# Editing a minibinder against a Helicobacter beta-lactamase

The binder covers a largely helical surface of the target, a protein annotated as a beta-lactamase from Helicobacter sp. MIT 01-3238. Small aliphatic and aromatic side chains lie there among charged and amide groups, with loops along the edges. Every structure and every effect on binding described here is a computational prediction, not an experimental measurement.

Target sequence: MLEKACNDKKDKEIQAATCNVLGGVYLKGKGIFGAGKGVYQNYKKAYEYFKKSCDEIEAQNSQFGCFHLGYLHAQGKGTRQNSYLAKEYYGKACDMGNQGACNIYKDMQ

Starting sequence of the 79-residue binder: MKEVEELIKKLPKKQRKKVKKLFKKIDKLGKKYGYTEEEIILIKFVVYLEYDAGDGDVDVDPEYTIKLAEKFIKYFKKQ

The two are predicted to dock like this:
């Protein structure tokens, strides 16, 4: 259901939002949809879905994927910690209109 | 349902207030249009992620968020 929507290019806004949901589900782990229906936390899978939203889908919801990628790179979650890449993804989210990312990007200079 | 409500407790107070207002609006829409509990949880999680991304300084248009919620429901009801 969610996986299909994240790969369905018919509506880019739905596609980006669904990819962000999948990223968020793996970022936070179990219990979002009730006991026994969640996933175990998996930062690498979270990274993959946020990256798809950020890099492959040009939609308003993509800014939130880019923000979360910046966070994952900054914290070294699902990827090796890399402040340069974190800044790059926060900058991308900022360019898409994410004001919080703009503020973080500015402070990283 | 409870898991999503627990997640918003970790948001800054300003953002938590905005998200609670949106959650109430989504609950009203759910009752009006017969959204399932799973659909409501999904939409609330989308809202949470939007406000979580921005470290408490996100300027998401509430009308955009509700419009996206309606599109989400229409998409999954067609499956």
């Amino acid at each position: 259901m969610l996986e299909k929507a994240c790969n369905d290019k018919k509506d880019k806004e739905i596609q980006a939002a669904t990819c962000n949901v999948l990223g968020g589900v793996y970022l936070k782990g179990k219990g979002i949809f009730g006991a026994g229906k969640g996933v175990y936390q998996n930062y690498k899978k979270a990274y993959e879905y946020f990256k798809k939203s950020c890099d492959e889908i040009e939609a308003q919801n993509s800014q939130f994927g880019c923000f979360h990628l910046g966070y994952l790179h900054a914290q070294g979650k699902g990827t090796r910690q890399n402040s340069y890449l974190a800044k790059e993804y926060y900058g991308k989210a900022c360019d898409m209109g994410n004001q919080g990312a703009c503020n973080i990007y500015k402070d990283m200079q | 349902m409870k898991e999503v409500e627990e997640l918003i407790k970790k948001l800054p107070k300003k953002q938590r207030k905005k998200v609670k207002k949106l959650f109430k609006k989504i609950d009203k829409l759910g009752k009006k249009y017969g959204y399932t509990e799973e659909e409501i949880i999904l939409i609330k999680f989308v809202v949470y992620l939007e406000y979580d991304a921005g470290d408490g300084d996100v300027d998401v248009d509430p009308e955009y968020t509700i419009k996206l919620a309606e599109k989400f429901i229409k998409y999954f009801k067609k499956q």

The binder meets this surface mainly through its third and fourth helices and the loop between them. Each variant is built on, and compared with, the parent sequence, meaning the best design up to that point. Edits always refer to binder residues.

## E50→M/Y75→K

Binder E50, in helix 3, hydrogen-bonds to target N61 and rests on F64. Binder Y75, in helix 4, lies against target A5, D8 and I14 and hydrogen-bonds to D8. The variant scores about level with the parent sequence and is not kept. M50 retains only the F64 contact, while K75 stays on A5 and I14 and forms a salt bridge with D8. Gains and losses may offset each other.

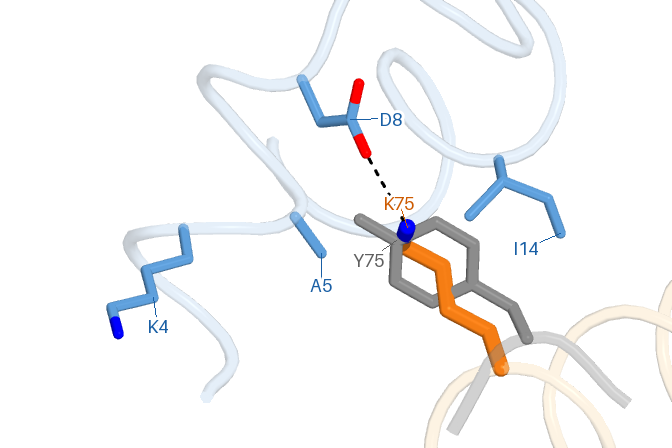
Y75→K beside target K4, A5, D8 and I14, with the old side chain gray, the new one orange and target residues blue. These views use one predicted model apiece and draw its polar contacts as dashes; the text follows the consensus of the predictions, so the two can differ.

## V46→N

Binder V46, in helix 3, only grazes target V21. With asparagine here the design is a better predicted binder, and it becomes the parent sequence. N46 packs against V21, binder F45 reaches target K28, and binder Y64 adds a hydrogen bond to the backbone of target N61. Binder L42 and L49 leave V21, and binder E38 loses its salt bridge to target K37. The benefit may come from this resettling, since the new amide shows no hydrogen bond to the target.

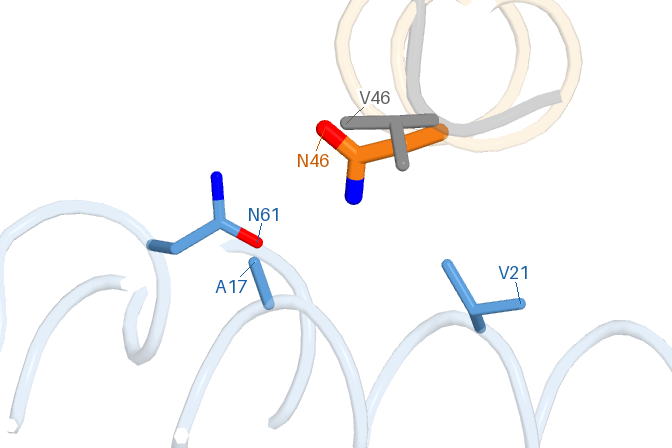
V46→N with target A17, V21 and N61.

## Y48→Q/V60→Q

Binder Y48, in helix 3, packs against and hydrogen-bonds to target K28, and the binder's loop residue V60 sits on target F64. The modelled interaction gets weaker, so both edits are dropped. Glutamine 48 finds no lasting contact, and glutamine 60 scarcely reaches F64. Lost nonpolar packing is a plausible cause, though either edit could be responsible.

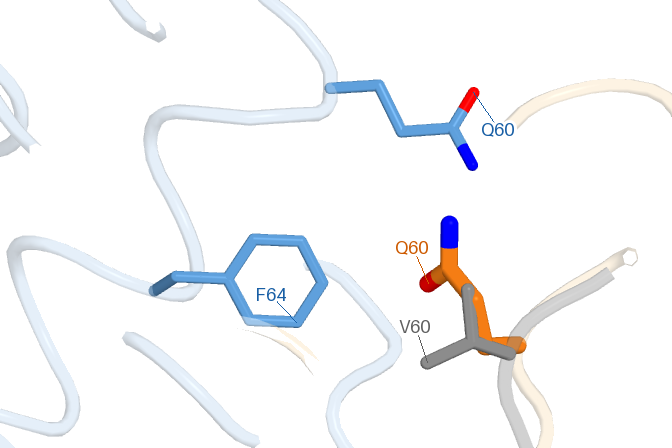
Binder edit V60→Q with the target's Q60 and F64.

## F72→W/Y75→M

Both sites are in helix 4, where F72 covers target I14, A17 and T18, and Y75 touches target A5 and I14 and hydrogen-bonds to D8. This variant scores below the parent sequence and is discarded. W72 adds contact with V21 and a hydrogen bond to T18, but M75 only packs, without bonding to D8. Hydrogen bonds from binder E50 and Y64 to target N61 are also lost, which may outweigh the larger ring's gains.

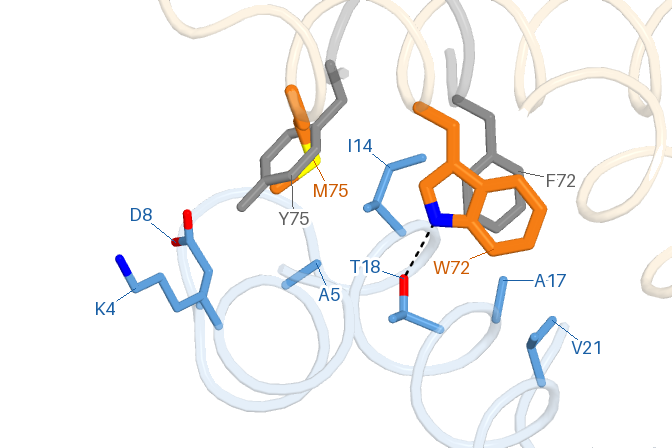
F72→W/Y75→M with target A5, D8, I14, A17, T18 and V21.

## L42→Y/D52→N

In helix 3, L42 contacts target L2 and F33, while D52 only brushes target F67 and H68. Predicted binding is essentially unchanged, and the parent sequence stands. Y42 spreads onto target M1, V21 and I32 as well, and N52 remains as marginal as the aspartate. A wider footprint need not improve the prediction.

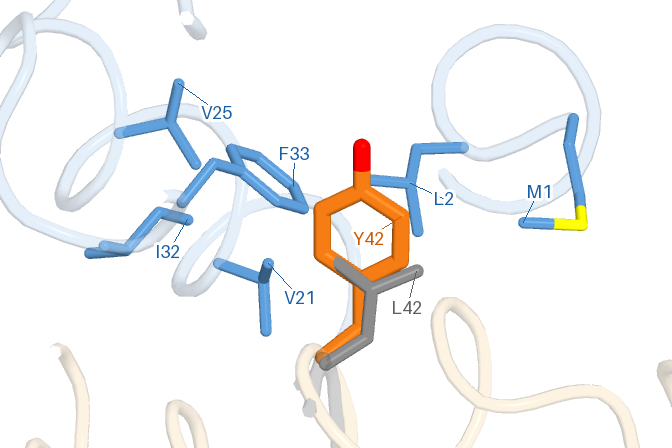
L42→Y with target M1, L2, V21, I32 and F33.

## D52→L/A53→M

Binder D52 lies at the fringe of target F67 and H68. A53, in the following loop, fits against target F64 and F67, and its backbone hydrogen-bonds to N98. The variant is expected to be a much weaker binder and is rejected. The model cannot place it on the target with confidence, so there are no contacts to interpret and the cause remains open.

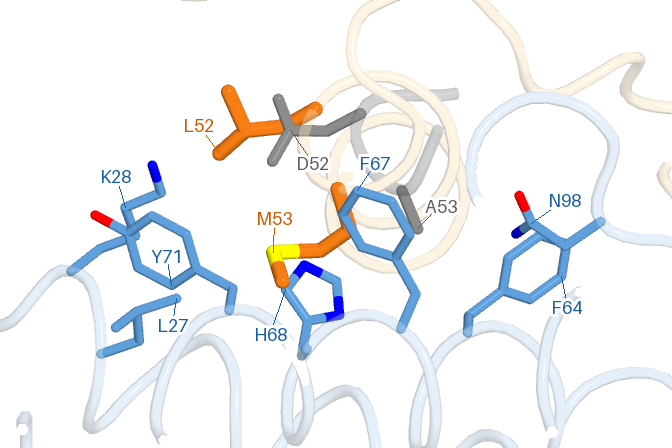
D52→L/A53→M, laid onto the earlier design's pose, with target K28, F64, F67, H68 and N98.

## D52→K/Y64→F

Binder D52 has only slight contact with target F67 and H68. Binder Y64, in helix 4, packs against target E13 and Q60 and hydrogen-bonds to E13 and N61. The result is a poorer predicted binder, which is not kept. F64 of the binder preserves the packing but, lacking a hydroxyl, loses those bonds. K52 merely skims target F67, and its charge may be unwelcome near target K28. Either change could contribute.

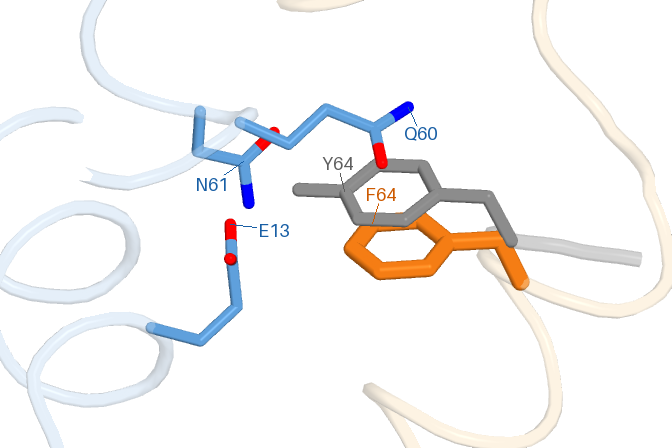
Y64→F with target E13, Q60 and N61.

## A53→L/D55→N

In the binder's loop, A53 touches target F64 and F67 and bonds through its backbone to N98, while D55 makes glancing contact with target F67 and I104. The pair scores about the same as the parent sequence and is set aside. L53 shifts to target H68 and Y71, and N55 takes over the F64 and F67 packing and hydrogen-bonds to N98. The loop appears to serve the same patch with a different residue.

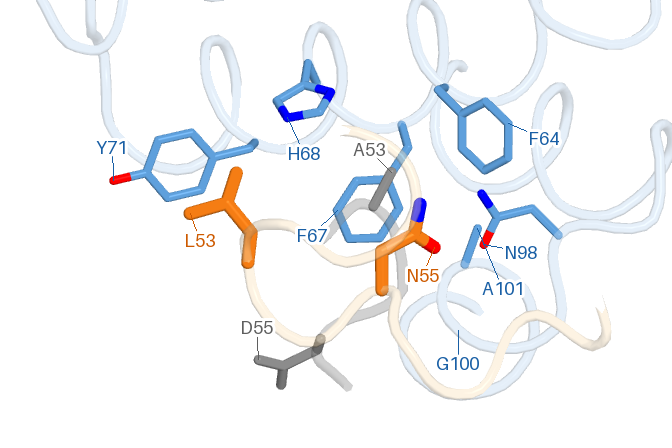
A53→L/D55→N, with the old binder laid onto the new pose, beside target F64, F67, H68, Y71 and N98.

## L49→I/G54→I

Binder L49, in helix 3, rests on target G24 and H68, and loop residue G54 lightly touches target F67, N98 and G100. The modelled interaction holds about steady, and neither edit is retained. I49 keeps G24 but loses H68, and I54 gains no firm contact. New packing by binder D55 and V58 around target Q99, G100 and I104 may compensate.

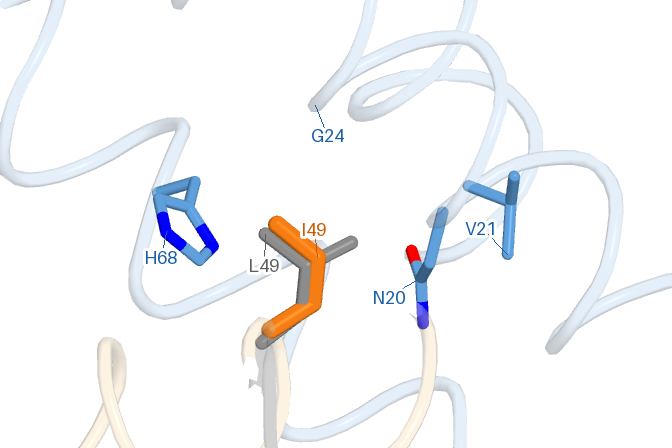
L49→I with target N20, V21, G24 and H68.

## N46→M

Binder N46 packs against target V21. Methionine gives a comparable predicted binder, so asparagine stays. M46 also lies on V21, suggesting that this position depends more on fit than on the amide's polarity.

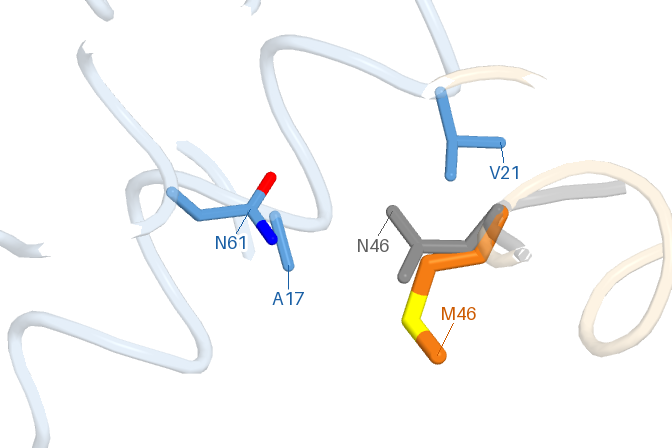
N46→M with target A17, V21 and N61.

## K71→R/Y75→R

In helix 4, K71 forms a salt bridge with target D11 and lies on I14, while Y75 contacts target A5, I14 and D8. The double edit is expected to give a weaker binder and is dropped. R71 reproduces the lysine's contacts. R75 pairs with D8 but leaves A5 and I14 and approaches the like charge of target K10. The lost packing and possible repulsion may both matter.

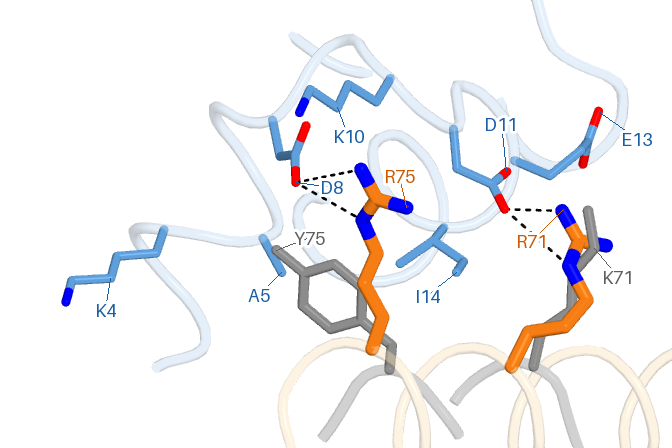
K71→R/Y75→R with target A5, D8, K10, D11 and I14.

## Y75→R

Here Y75, with its packing on target A5 and I14 and its hydrogen bond to D8, is changed alone. The variant scores below the parent sequence, and tyrosine remains. R75 hardly touches target D8, K10 and D11, and binder E50 loses its bond to target N61. The position 75 edit is thus unfavorable by itself, probably because the flexible arginine does not reproduce the ring's packing.

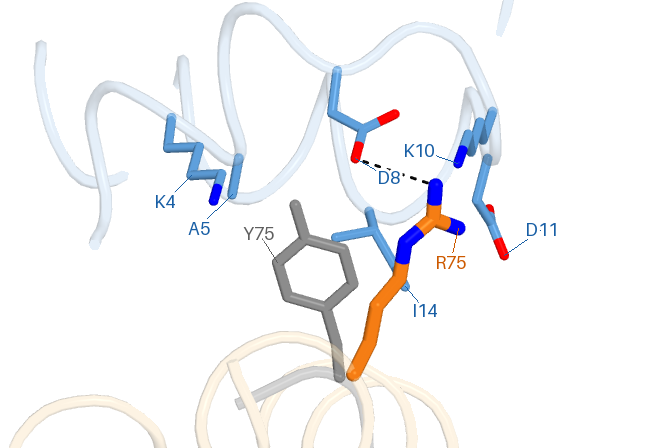
Y75→R with target A5, D8, K10, D11 and I14.

## I41→M/N46→Y

In helix 3, I41 sits on target I32 and N46 on target V21. The modelled interaction gets much weaker, and the variant is discarded. M41 moves to target F33, while Y46 spans target A17, V21 and N61 and hydrogen-bonds to N61. Binder E50 loses its own bond to N61, and binder Y64 its bond to that residue's backbone. The bulky ring may displace these partners, although its effect is not separated from that of M41.

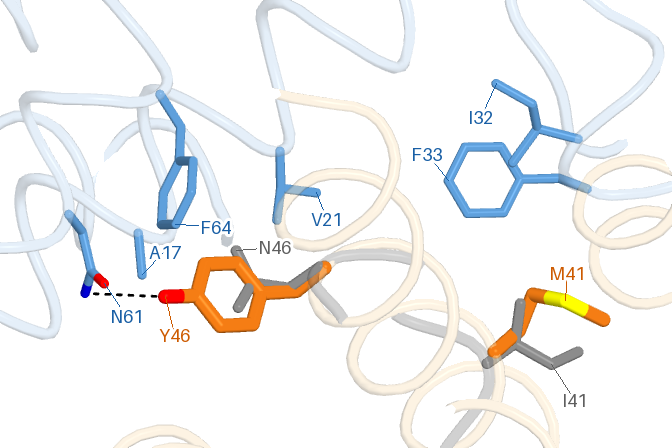
I41→M/N46→Y with target A17, V21, I32, F33 and N61.

## Y75→K

Binder Y75, resting on target A5 and I14 and bonded to D8, now becomes lysine with no accompanying edit. This is a poorer predicted binder and is not kept. K75 forms a salt bridge with D8 and touches I14, but loses A5. In the level-scoring E50→M/Y75→K variant, built on an earlier parent sequence, lysine kept A5. Covering that small nonpolar residue may matter more than pairing charges.

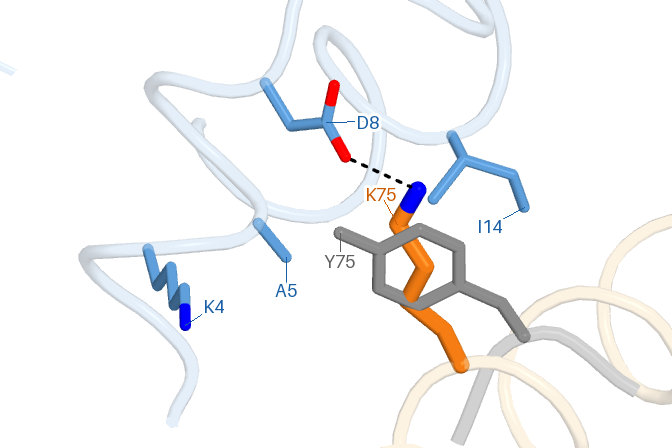
Y75→K with target K4, A5, D8 and I14.

## L42→P/D52→E

Binder L42 packs against target L2 and F33, and D52 sits just at the edge of target F67 and H68. The variant scores above the parent sequence and replaces it. P42 keeps only the L2 contact, whereas E52 forms a salt bridge with target K28 and a hydrogen bond to H68. Glutamate's extra methylene plausibly brings both partners within reach, though a contribution from proline cannot be excluded.

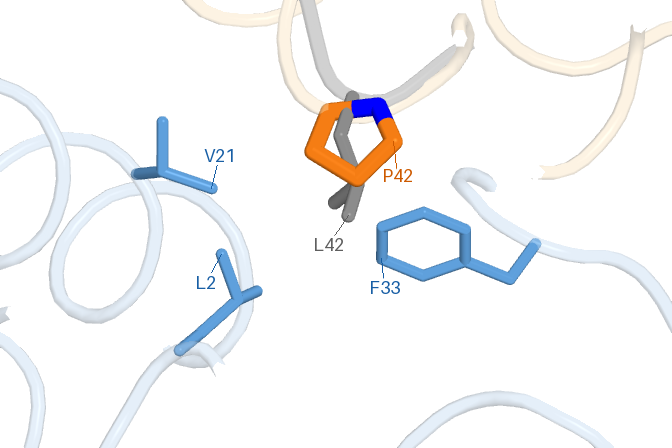
L42→P with target L2, V21 and F33.

## Y64→F

Binder Y64 now hydrogen-bonds to target E13 and packs against E13 and Q60. Removing its hydroxyl makes the modelled interaction weaker, so tyrosine is retained. The phenylalanine keeps the packing but loses the bond, and binder L68 slips off E13. As with D52→K/Y64→F, the result suggests that this polar patch suits a ring able to hydrogen-bond.

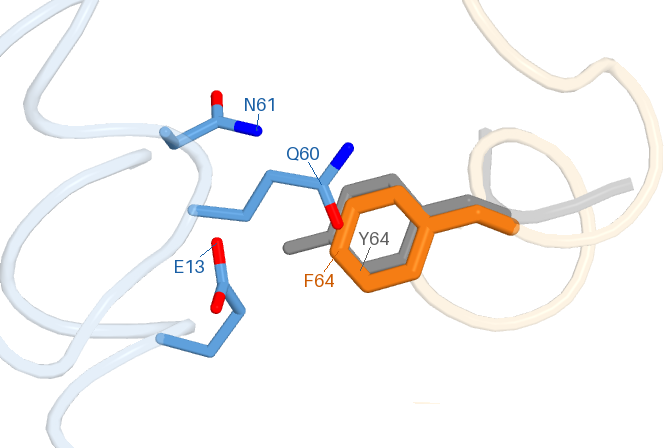
Y64→F with target E13, Q60 and N61.

## I8→V/D27→E

Neither binder I8, in helix 1, nor D27, in helix 2, has a persistent contact with the target. The variant is expected to be a stronger binder and becomes the parent sequence. The new side chains also stay clear of the target, and binder F45 loses contact with target V21. The contacts do not explain the gain.

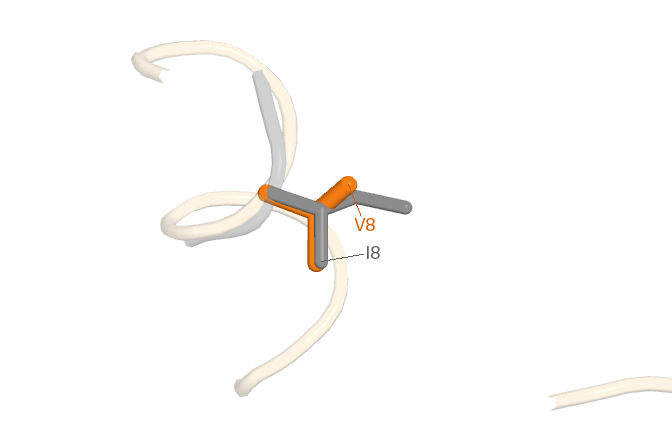
I8→V, with no target residue close enough to be drawn.

## E52→L

Binder E52 bridges to target K28 and hydrogen-bonds to H68. With leucine the design scores below the parent sequence, so glutamate stays. L52 packs on H68 but can make neither polar interaction, and binder A53 loses its backbone bond to target N98. This single edit supports the inference that a carboxylate reaching K28 and H68 is valuable.

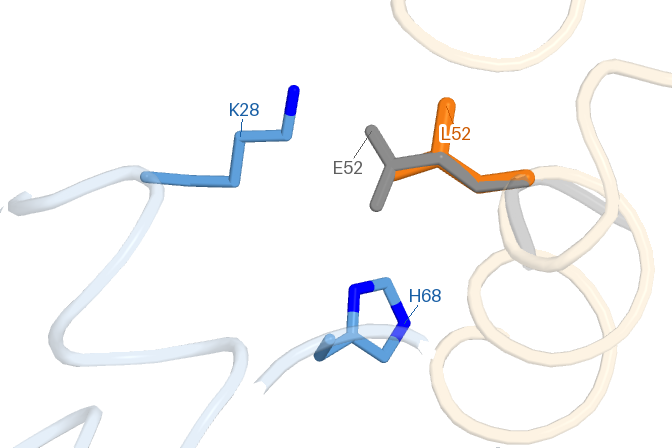
E52→L with target K28 and H68.

## The final design and what the target favors

The best design carries I8→V/D27→E/L42→P/V46→N/D52→E. It is a far better predicted binder than the starting sequence, and its interface is modelled with confidence.

Final sequence: MKEVEELVKKLPKKQRKKVKKLFKKIEKLGKKYGYTEEEIIPIKFNVYLEYEAGDGDVDVDPEYTIKLAEKFIKYFKKQ

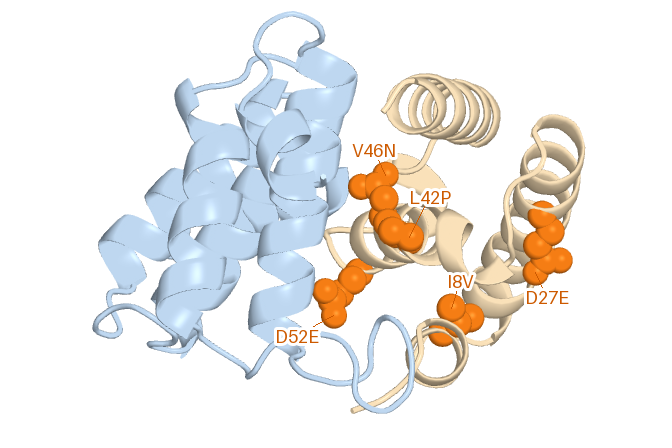
The whole final complex, with the target pale blue, the binder pale orange and side chains that differ from the start as orange spheres.

The predictions favor nonpolar packing bordered by well-placed polar groups. In the final model, binder I41 and P42 meet target F33, binder F45 covers target G24, V25, K28 and I32, and binder L49 rests on target G24 and H68. Binder F72 and F76 cover the patch formed by target M1, A5, I14, A17 and T18. Binder A53 sits on target F64 and F67, E50 bonds to target N61, and K71 pairs with target D11 and E13. Most of these positions were never edited alone, so their individual worth is uncertain.

Single edits give firmer guidance. They favor asparagine or methionine over valine at binder position 46, against target V21, and glutamate over leucine at 52, between target K28 and H68. Tyrosine is preferred at 75, where it combines packing on target A5 and I14 with a bond to D8. It is also preferred at 64, beside target E13 and Q60, although the final model shows only packing there.

The predictions argue against removing that hydroxyl at 64, putting lysine or arginine at 75, or making 52 nonpolar. The pairs Y48→Q/V60→Q and F72→W/Y75→M are also disfavored, and D52→L/A53→M and I41→M/N46→Y strongly so. On this surface, extra bulk appears to offer little when it costs existing polar contacts.